# Shaping a minibinder for AGAP007594-PA

A leucine on a helix of the mosquito protein AGAP007594-PA sits amid a nonpolar patch, flanked by acidic loops. A 74-residue minibinder starts with its first two helices against this patch. All structures and outcomes here come from computation, not from experiments.

Target: MESIWENISTALELAPDTADRWLAKLRAQYTQSHRHYHTESELIRRKVPHLTGASVCIQLAALFQYYHFEADKDCVARNCETVGEFFADAQIENKTLEANVKRLLGDLQMEAGDLSEDDVQYFQDLDLLVLGIPAEEYKQYTQQLRNECPEEDVSSYDKMRLKLLQALSRIPSIYMTAQFSERFESAARTNIEQEIKDLQSK

Starting binder: SEEEAEAEAVARFSFLLKTIRDVLDELASGGTGNIQFANQILRILFGLARKRSKQWERLRELYEEFLEEVERAQ

The predicted pose of the binder on its target:
């Protein structure tokens, strides 16, 4: 996280004390005890290698996408508000960048001005990259997700998970970009099919 | 024919949206741990619809109707 934040801070010319405060805010969120997949360590492990050299817009979106996270709620609006608070507190007068970050966070009702479709597709694939990791790590990931909603009934959770996996398995492509598709599509399909089998055998 | 293939793709897309809508309706009534995964799948479908520009408007309408129904359920 720190290396990506340092790049953002340099590119946006953040005051050092503002950059320090917001890094601390990000870390406080990413270390909350209810997080098992949506942690700083998983961000570093899974996403940071693909954020190095990415645009500041994509880097900001990746850090703020799960700033607020509750497994049983849609936090897009709260995270967009937090992006707005960051821009205001840091005195960043760049409405286009702010809007583009919010669009990446999932404000699908907002048409962002000059945000390229390539960036939209890359960011979306980044969020889905975990589906295509090695099979043993994929199983850890699914357990991490399950542990983020410990109060939900196992039978109810598994029933809905199975329906969604079956729907996803019928979609012709998971990844929108060639680079993620070439690298992850086949492994993601295998992981999804294996999880479907495991859930059906329960 | 290309027209038949496109009609079948639209029908499959509409069926998948309906399936995800049915899951979200169940989640709204008592168990929402899969909301993030459902939203991820919707984004995949939306991305595919955008690549098929001739059908984009119809698929966008279905998606917007879906969002309105989810908001009413909350």
């Amino acid at each position: 996280m720190e290396s990506i934040w340092e790049n953002i801070s340099t590119a946006l010319e953040l005051a050092p004390d503002t950059a320090d405060r917001w890094l601390a805010k990000l870390r406080a969120q990413y270390t909350q005890s209810h997080r098992h997949y949506h942690t700083e360590s998983e961000l570093i492990r899974r996403k940071v290698p693909h954020l190095t050299g990415a645009s500041v817009c994509i880097q900001l979106a990746a850090l703020f996408q799960y700033y607020h996270f509750e497994a049983d709620k849609d936090c897009v609006a709260r995270n967009c508000e937090t992006v707005g608070e960051f821009f205001a507190d840091a005195q960043i007068e760049n409405k286009t960048l702010e809007a583009n970050v919010k669009r990446l966070l999932g404000d699908l009702q907002m048409e962002a001005g000059d945000l390229s479709e390539d960036d939209v597709q890359y960011f979306q694939d980044l969020d889905l990259l975990v589906l295509g990791i090695p099979a043993e790590e994929y199983k850890q990931y699914t357990q991490q997700l399950r542990n983020e909603c410990p109060e939900e009934d196992v039978s109810s959770y598994d029933k809905m998970r199975l329906k969604l996996l079956q729907a996803l398995s019928r979609i012709p492509s998971i990844y929108m970009t060639a680079q993620f598709s070439e690298r992850f599509e086949s492994a993601a399909r295998t992981n999804i099919e294996q999880e479907i089998k495991d859930l059906q055998s329960k | 024919s290309e027209e038949e293939a496109e009609a079948e793709a639209v029908a499959r897309f509409s069926f998948l949206l309906k399936t995800i809508r049915d899951v979200l309706d169940e989640l709204a009534s008592g168990g929402t741990g899969n909301i993030q995964f459902a939203n991820q799948i919707l984004r995949i479908l939306f991305g595919l619809a955008r690549k098929r520009s001739k059908q984009w408007e119809r698929l966008r309408e279905l998606y917007e109707e879906f969002l309105e129904e989810v908001e009413r359920a909350q």

Each variant changes the current lead, the best binder so far, and is compared with it.

## The second helix and the loop before it

The first variant changes F to W at position 37 and L to E at position 67. Binder F37 rests against target R161, L164, L165 and L168, while L67 has no lasting target contact. The predicted effect is strongly negative, and no reliable pose emerges. The larger ring may not fit, or the new charge may disturb the binder's fold.

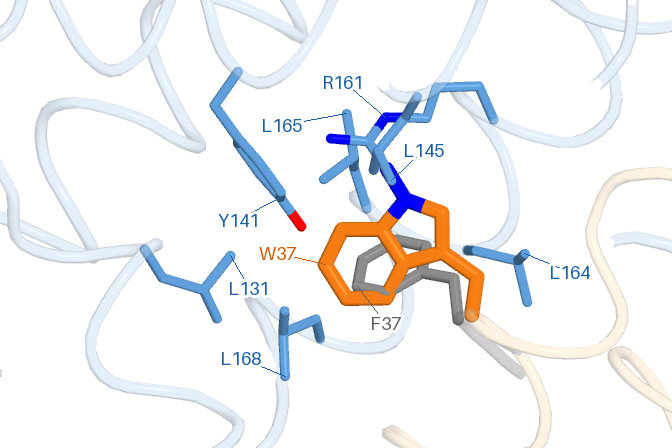
F to W at position 37, with the old side chain gray, the new one orange and target residues, including L164 and L168, blue. Throughout, dashed lines are the polar contacts of just the one model drawn; a bond that most other predictions lack is treated as absent in the text.

Next comes Q to N at position 36, where glutamine touches target F69 and hydrogen-bonds to the K73 backbone. Predicted affinity is about unchanged, and the current lead stays. The shorter amide only grazes that target loop, suggesting that glutamine's contacts are dispensable.

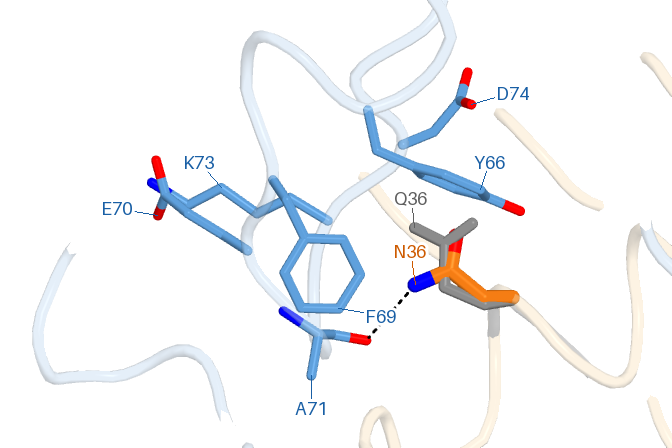
Q to N at position 36, near target F69 and K73.

G to K at position 33 replaces a glycine whose backbone hydrogen-bonds to target E152. The change is predicted to be helpful and is kept. Lysine retains that bond, lies against E152 and pairs its backbone with target D72, while binder I35 and Q36 gain backbone bonds to target A71. Losing glycine's flexibility may help settle the loop.

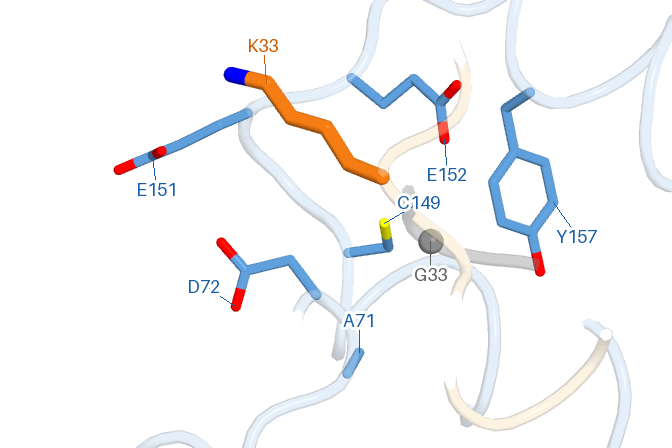
G to K at position 33, near target D72 and E152.

## The first helix and the connecting loops

T to F at position 19 comes with L to K at position 48. The threonine touches target A167, and the leucine target I171 and P172. Predicted affinity decreases sharply. Lysine gains hydrogen bonds to target S173, but binder K51 and K54 lose polar contacts. A charge may suit this largely nonpolar spot poorly, though the added ring could also be responsible.

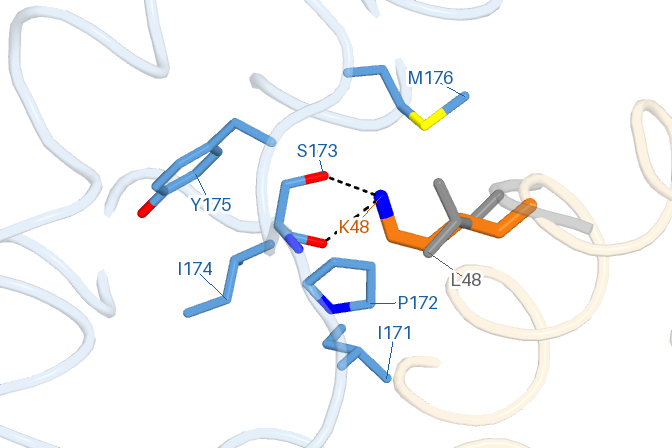
L to K at position 48, near target I171, S173 and M176.

Another variant changes F to W at position 15, which lies against target R170, and L to F at position 16, which brushes target I171. It is predicted to be very damaging and yields no dependable pose. The larger side chains may crowd the interface or the binder's core.

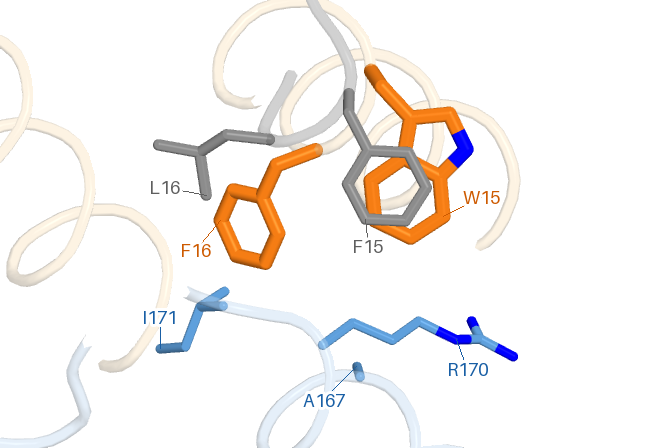
F to W at position 15 and L to F at position 16, overlaid on the earlier pose near target R170 and I171.

E to G at position 26 removes a side chain touching target M160 and K163, while L to V at position 27 alters one with no persistent contact. The pair is predicted to destabilize the complex greatly. Neither new residue holds on to the target, and glycine may also weaken the helix.

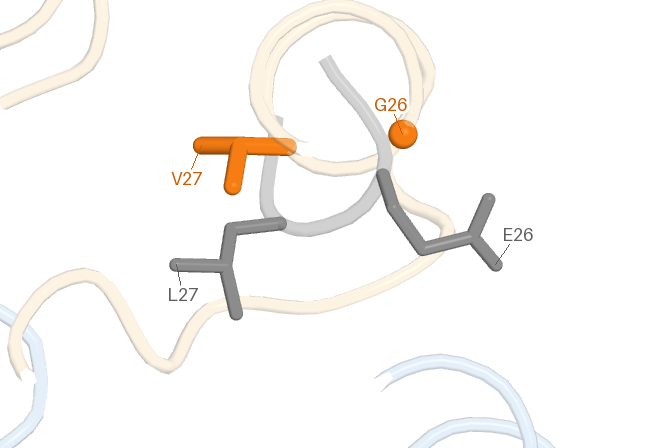
E to G at position 26 and L to V at position 27, with the old binder overlaid on the new pose.

K to H at position 33 is paired with R to L at position 50. The lysine bonds to target D72 and E152; the arginine touches target M110 and forms a salt bridge with E117. The predicted effect is heavily negative. Histidine touches E152 without the backbone bonds, and leucine loses contact, so either change could be costly.

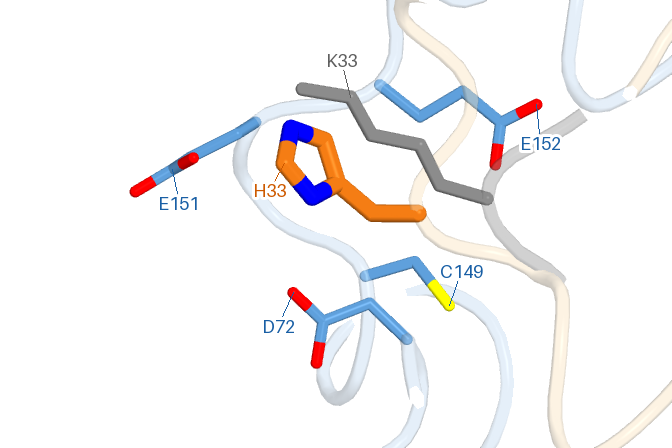
K to H at position 33, near target D72 and E152.

K to Y at position 33 replaces the same lysine, alongside G to V at position 47, which skims target Q124 and M176. Predicted affinity decreases. Tyrosine spreads over target residues including C149 and Y157, and valine meets M176, but this packing may not repay the lost backbone bonds.

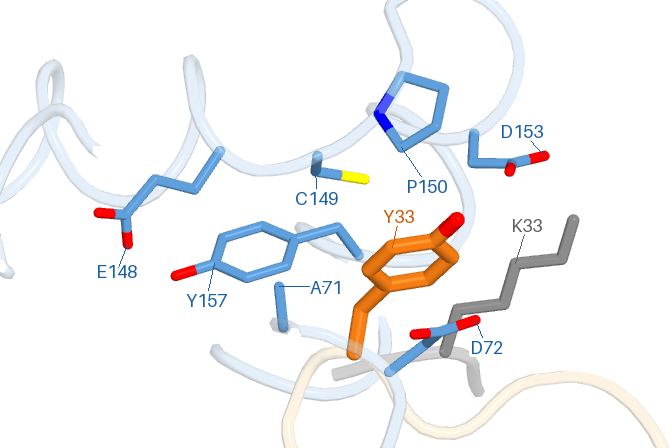
K to Y at position 33, near target C149, P150 and Y157.

Q to N at position 36 returns with K to P at position 54. The glutamine now contacts target F69, A71 and K73, and the lysine pairs with target E117. The combination is predicted to be advantageous and becomes the current lead. The pose shifts: asparagine keeps the A71 backbone bond and adds target E70 and C75, while proline makes no lasting contact. Since asparagine alone is neutral in the starting binder, proline may help by reshaping its loop, but no variant isolates it.

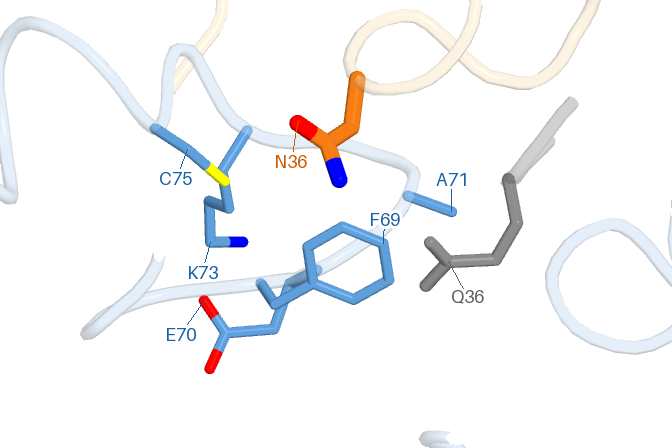
Q to N at position 36, near target A71 and C75, with the old binder overlaid on the new pose.

F to V at position 37 accompanies R to Q at position 43. The ring now sits against target C149, Y157 and M160, while the arginine grazes target V76 and nearby residues. The pair is predicted to be harmful. Valine retains only C149 and glutamine's contacts are faint, so lost aromatic packing is a plausible cause.

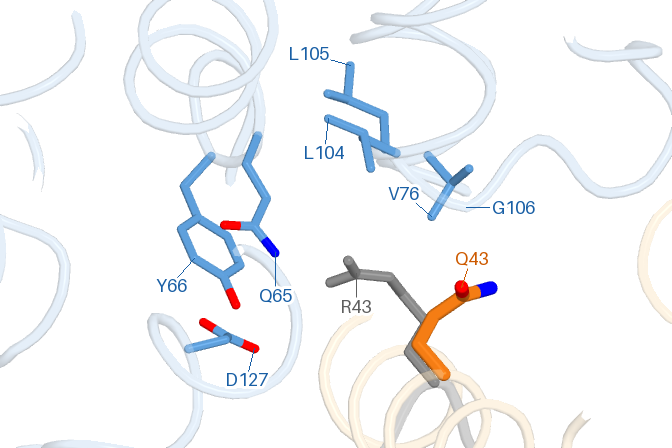
R to Q at position 43, near target V76, L105 and G106.

L to R at position 16 replaces a leucine resting on target I171. Predicted affinity decreases steeply, with no reliable pose. This nonpolar setting probably cannot accommodate a long, charged side chain.

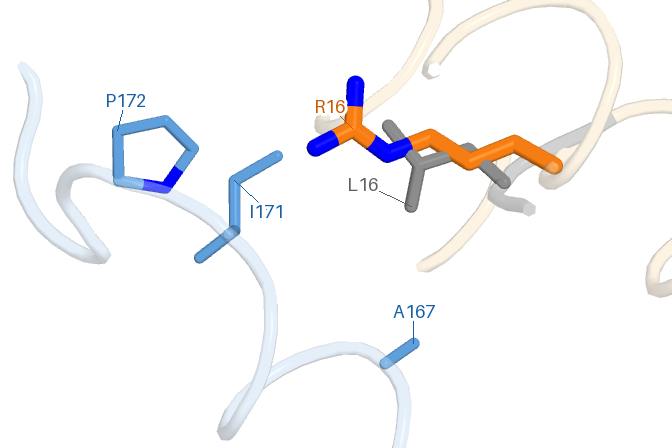
L to R at position 16, overlaid on the earlier pose near target A167 and I171.

K to H at position 33 now comes alone, with the lysine touching target E151 and bonding through its backbone to E152. The change is predicted to be highly damaging. The pose shifts, and histidine makes only glancing contacts. Merely replacing glycine thus seems insufficient; lysine's flexible, positive side chain may suit this acidic loop.

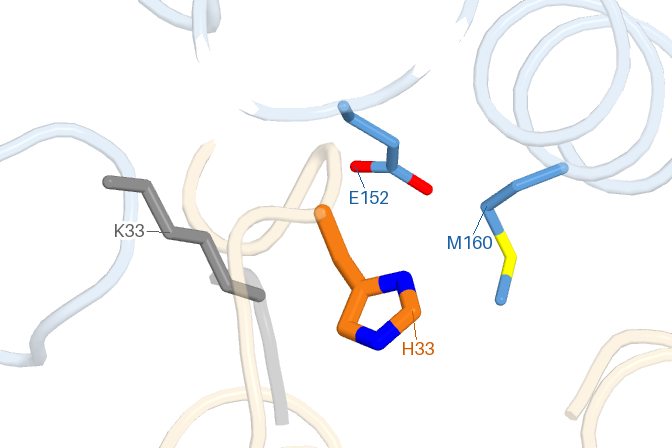
K to H at position 33, near target E152 and M160, with the old binder overlaid on the new pose.

## The rim and the polar face of the second helix

R to A at position 12 is combined with G to K at position 31. The arginine brushes target P172, and the glycine's backbone bonds to target S156. The predicted effect is positive, and both changes join the current lead. Alanine nestles against target R170, lysine has no settled partner, and binder N39 gains a hydrogen bond to target D74. Removing a positive charge near R170 may ease repulsion, though the two contributions cannot be separated.

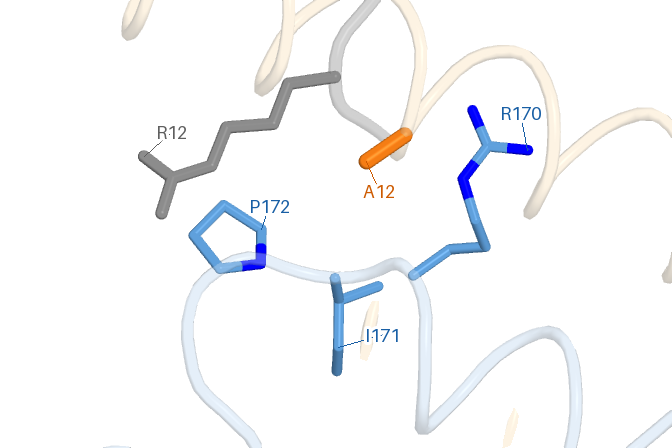
R to A at position 12, near target R170 and P172, with the old binder overlaid on the new pose.

A to E at position 11 and F to Y at position 46 alter residues that lightly touch target R170 and Q109, respectively. They are predicted to destabilize the complex severely. Tyrosine bonds to the Q109 backbone and meets target L108, M110 and V120, but the pose shifts and binder K33 and N34 lose packing, perhaps outweighing that gain.

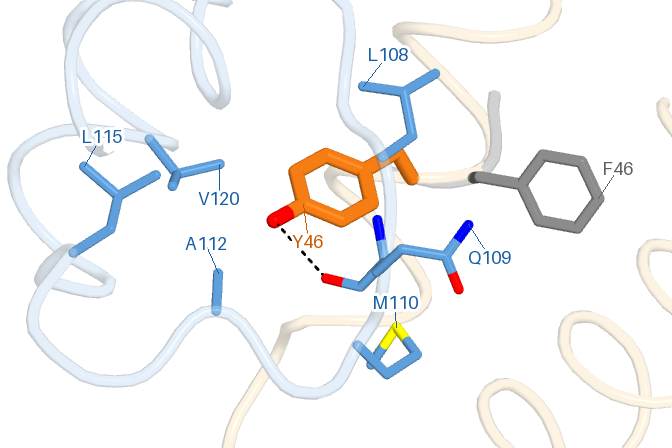
F to Y at position 46, near target L108 and Q109, with the old binder overlaid on the new pose.

A to E at position 11 recurs with Q to E at position 40, where glutamine skims target H38, Y66 and F69. The pair is predicted to be tolerated, without gain, and is not kept. Binder E40 hydrogen-bonds to Y66 while binder I35 loses packing, possibly an even trade. Tolerance of E11 points to tyrosine as the previous variant's likelier problem.

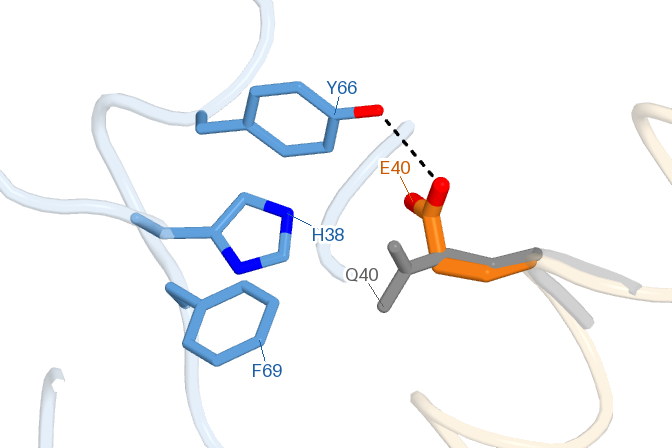
Q to E at position 40, near target H38, Y66 and F69.

L to R at position 16 reappears with N to R at position 39. The leucine now grazes target A167 and I171, and the asparagine bonds to target D74. The variant is predicted to be very harmful, although binder R39 forms salt bridges with target D74 and D107. Arginine at position 16, costly alone earlier, could account for this.

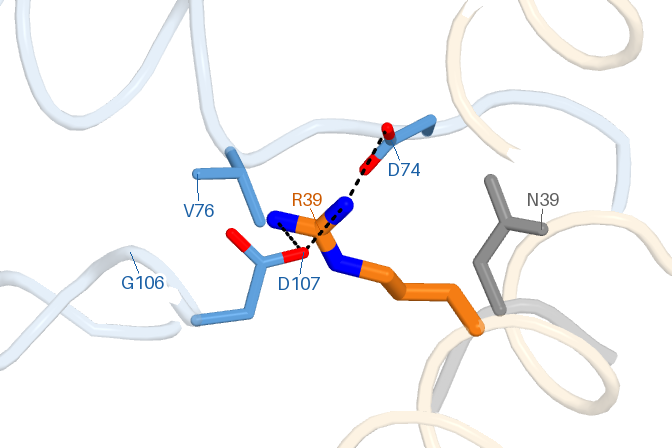
N to R at position 39, near target D74, G106 and D107.

N to R at position 39 then joins F to Y at position 46, replacing the same partners of target D74 and Q109. Predicted affinity decreases greatly. The salt bridges form again, but binder N34 loses its hold on target E151 and E152. With tyrosine already suspect, arginine's own effect remains uncertain.

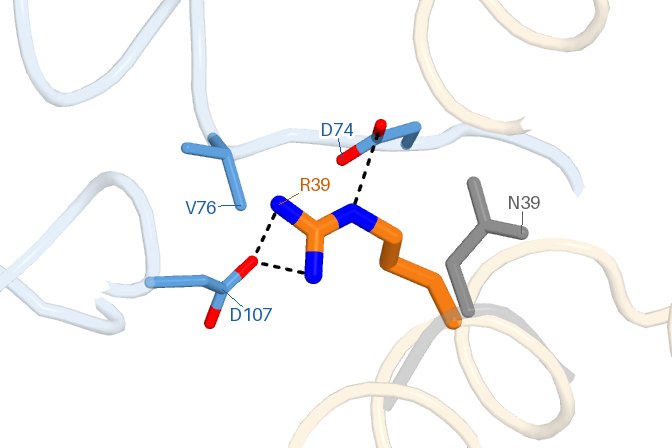
N to R at position 39, near target D74, V76 and D107.

E to A at position 8 trims a side chain brushing target R170, alongside Q to E at position 40, which lightly touches target H38, Y66 and F69. The predicted effect is neutral, and the current lead stays. Alanine loses contact, and the bond to Y66 again appears to add little overall.

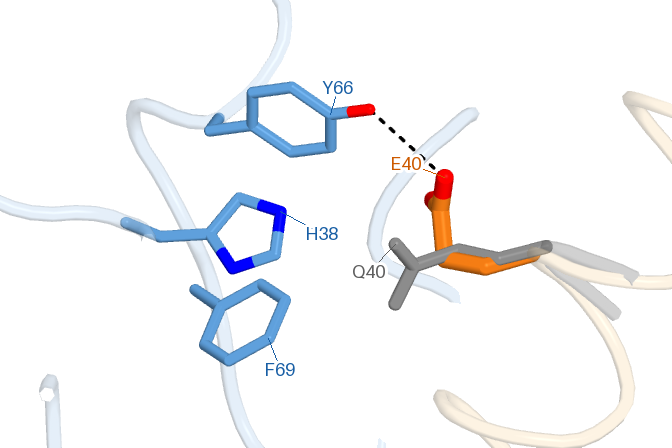
Q to E at position 40, beside target Y66 and F69.

## The whole interface

The best design carries R to A at position 12, G to K at positions 31 and 33, Q to N at position 36 and K to P at position 54. Its predicted affinity is far above the starting binder's, and its interface is modelled with confidence.

Final binder: SEEEAEAEAVAAFSFLLKTIRDVLDELASGKTKNINFANQILRILFGLARKRSPQWERLRELYEEFLEEVERAQ

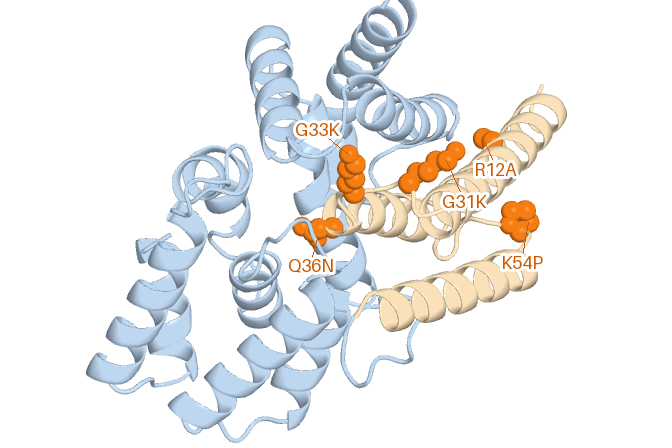
The final complex, with the target pale blue, the binder pale orange and the changed side chains as orange spheres.

The predictions favor a nonpolar center: binder F37 against target Y157 and M160, binder I41, I44 and L45 around target L164, and binder L48 against target L168 and I171. Around it, they favor lysine at position 33 by target E151 and E152, and backbone bonds from positions 35 and 36 to target A71. Complementary charges line the edges, pairing binder E26 with target K159, binder R43 with target D74, and binder R50 and K51 with target E117.

The predictions most clearly disfavor arginine at position 16 and histidine at 33. Paired changes also argue, less directly, against tyrosine at 46, resizing the ring at 37, enlarging 15 and 16, glycine at 26, a charge at 48 and losing arginine at 50. They favor preserving this arrangement over adding hydrogen bonds or salt bridges at its expense.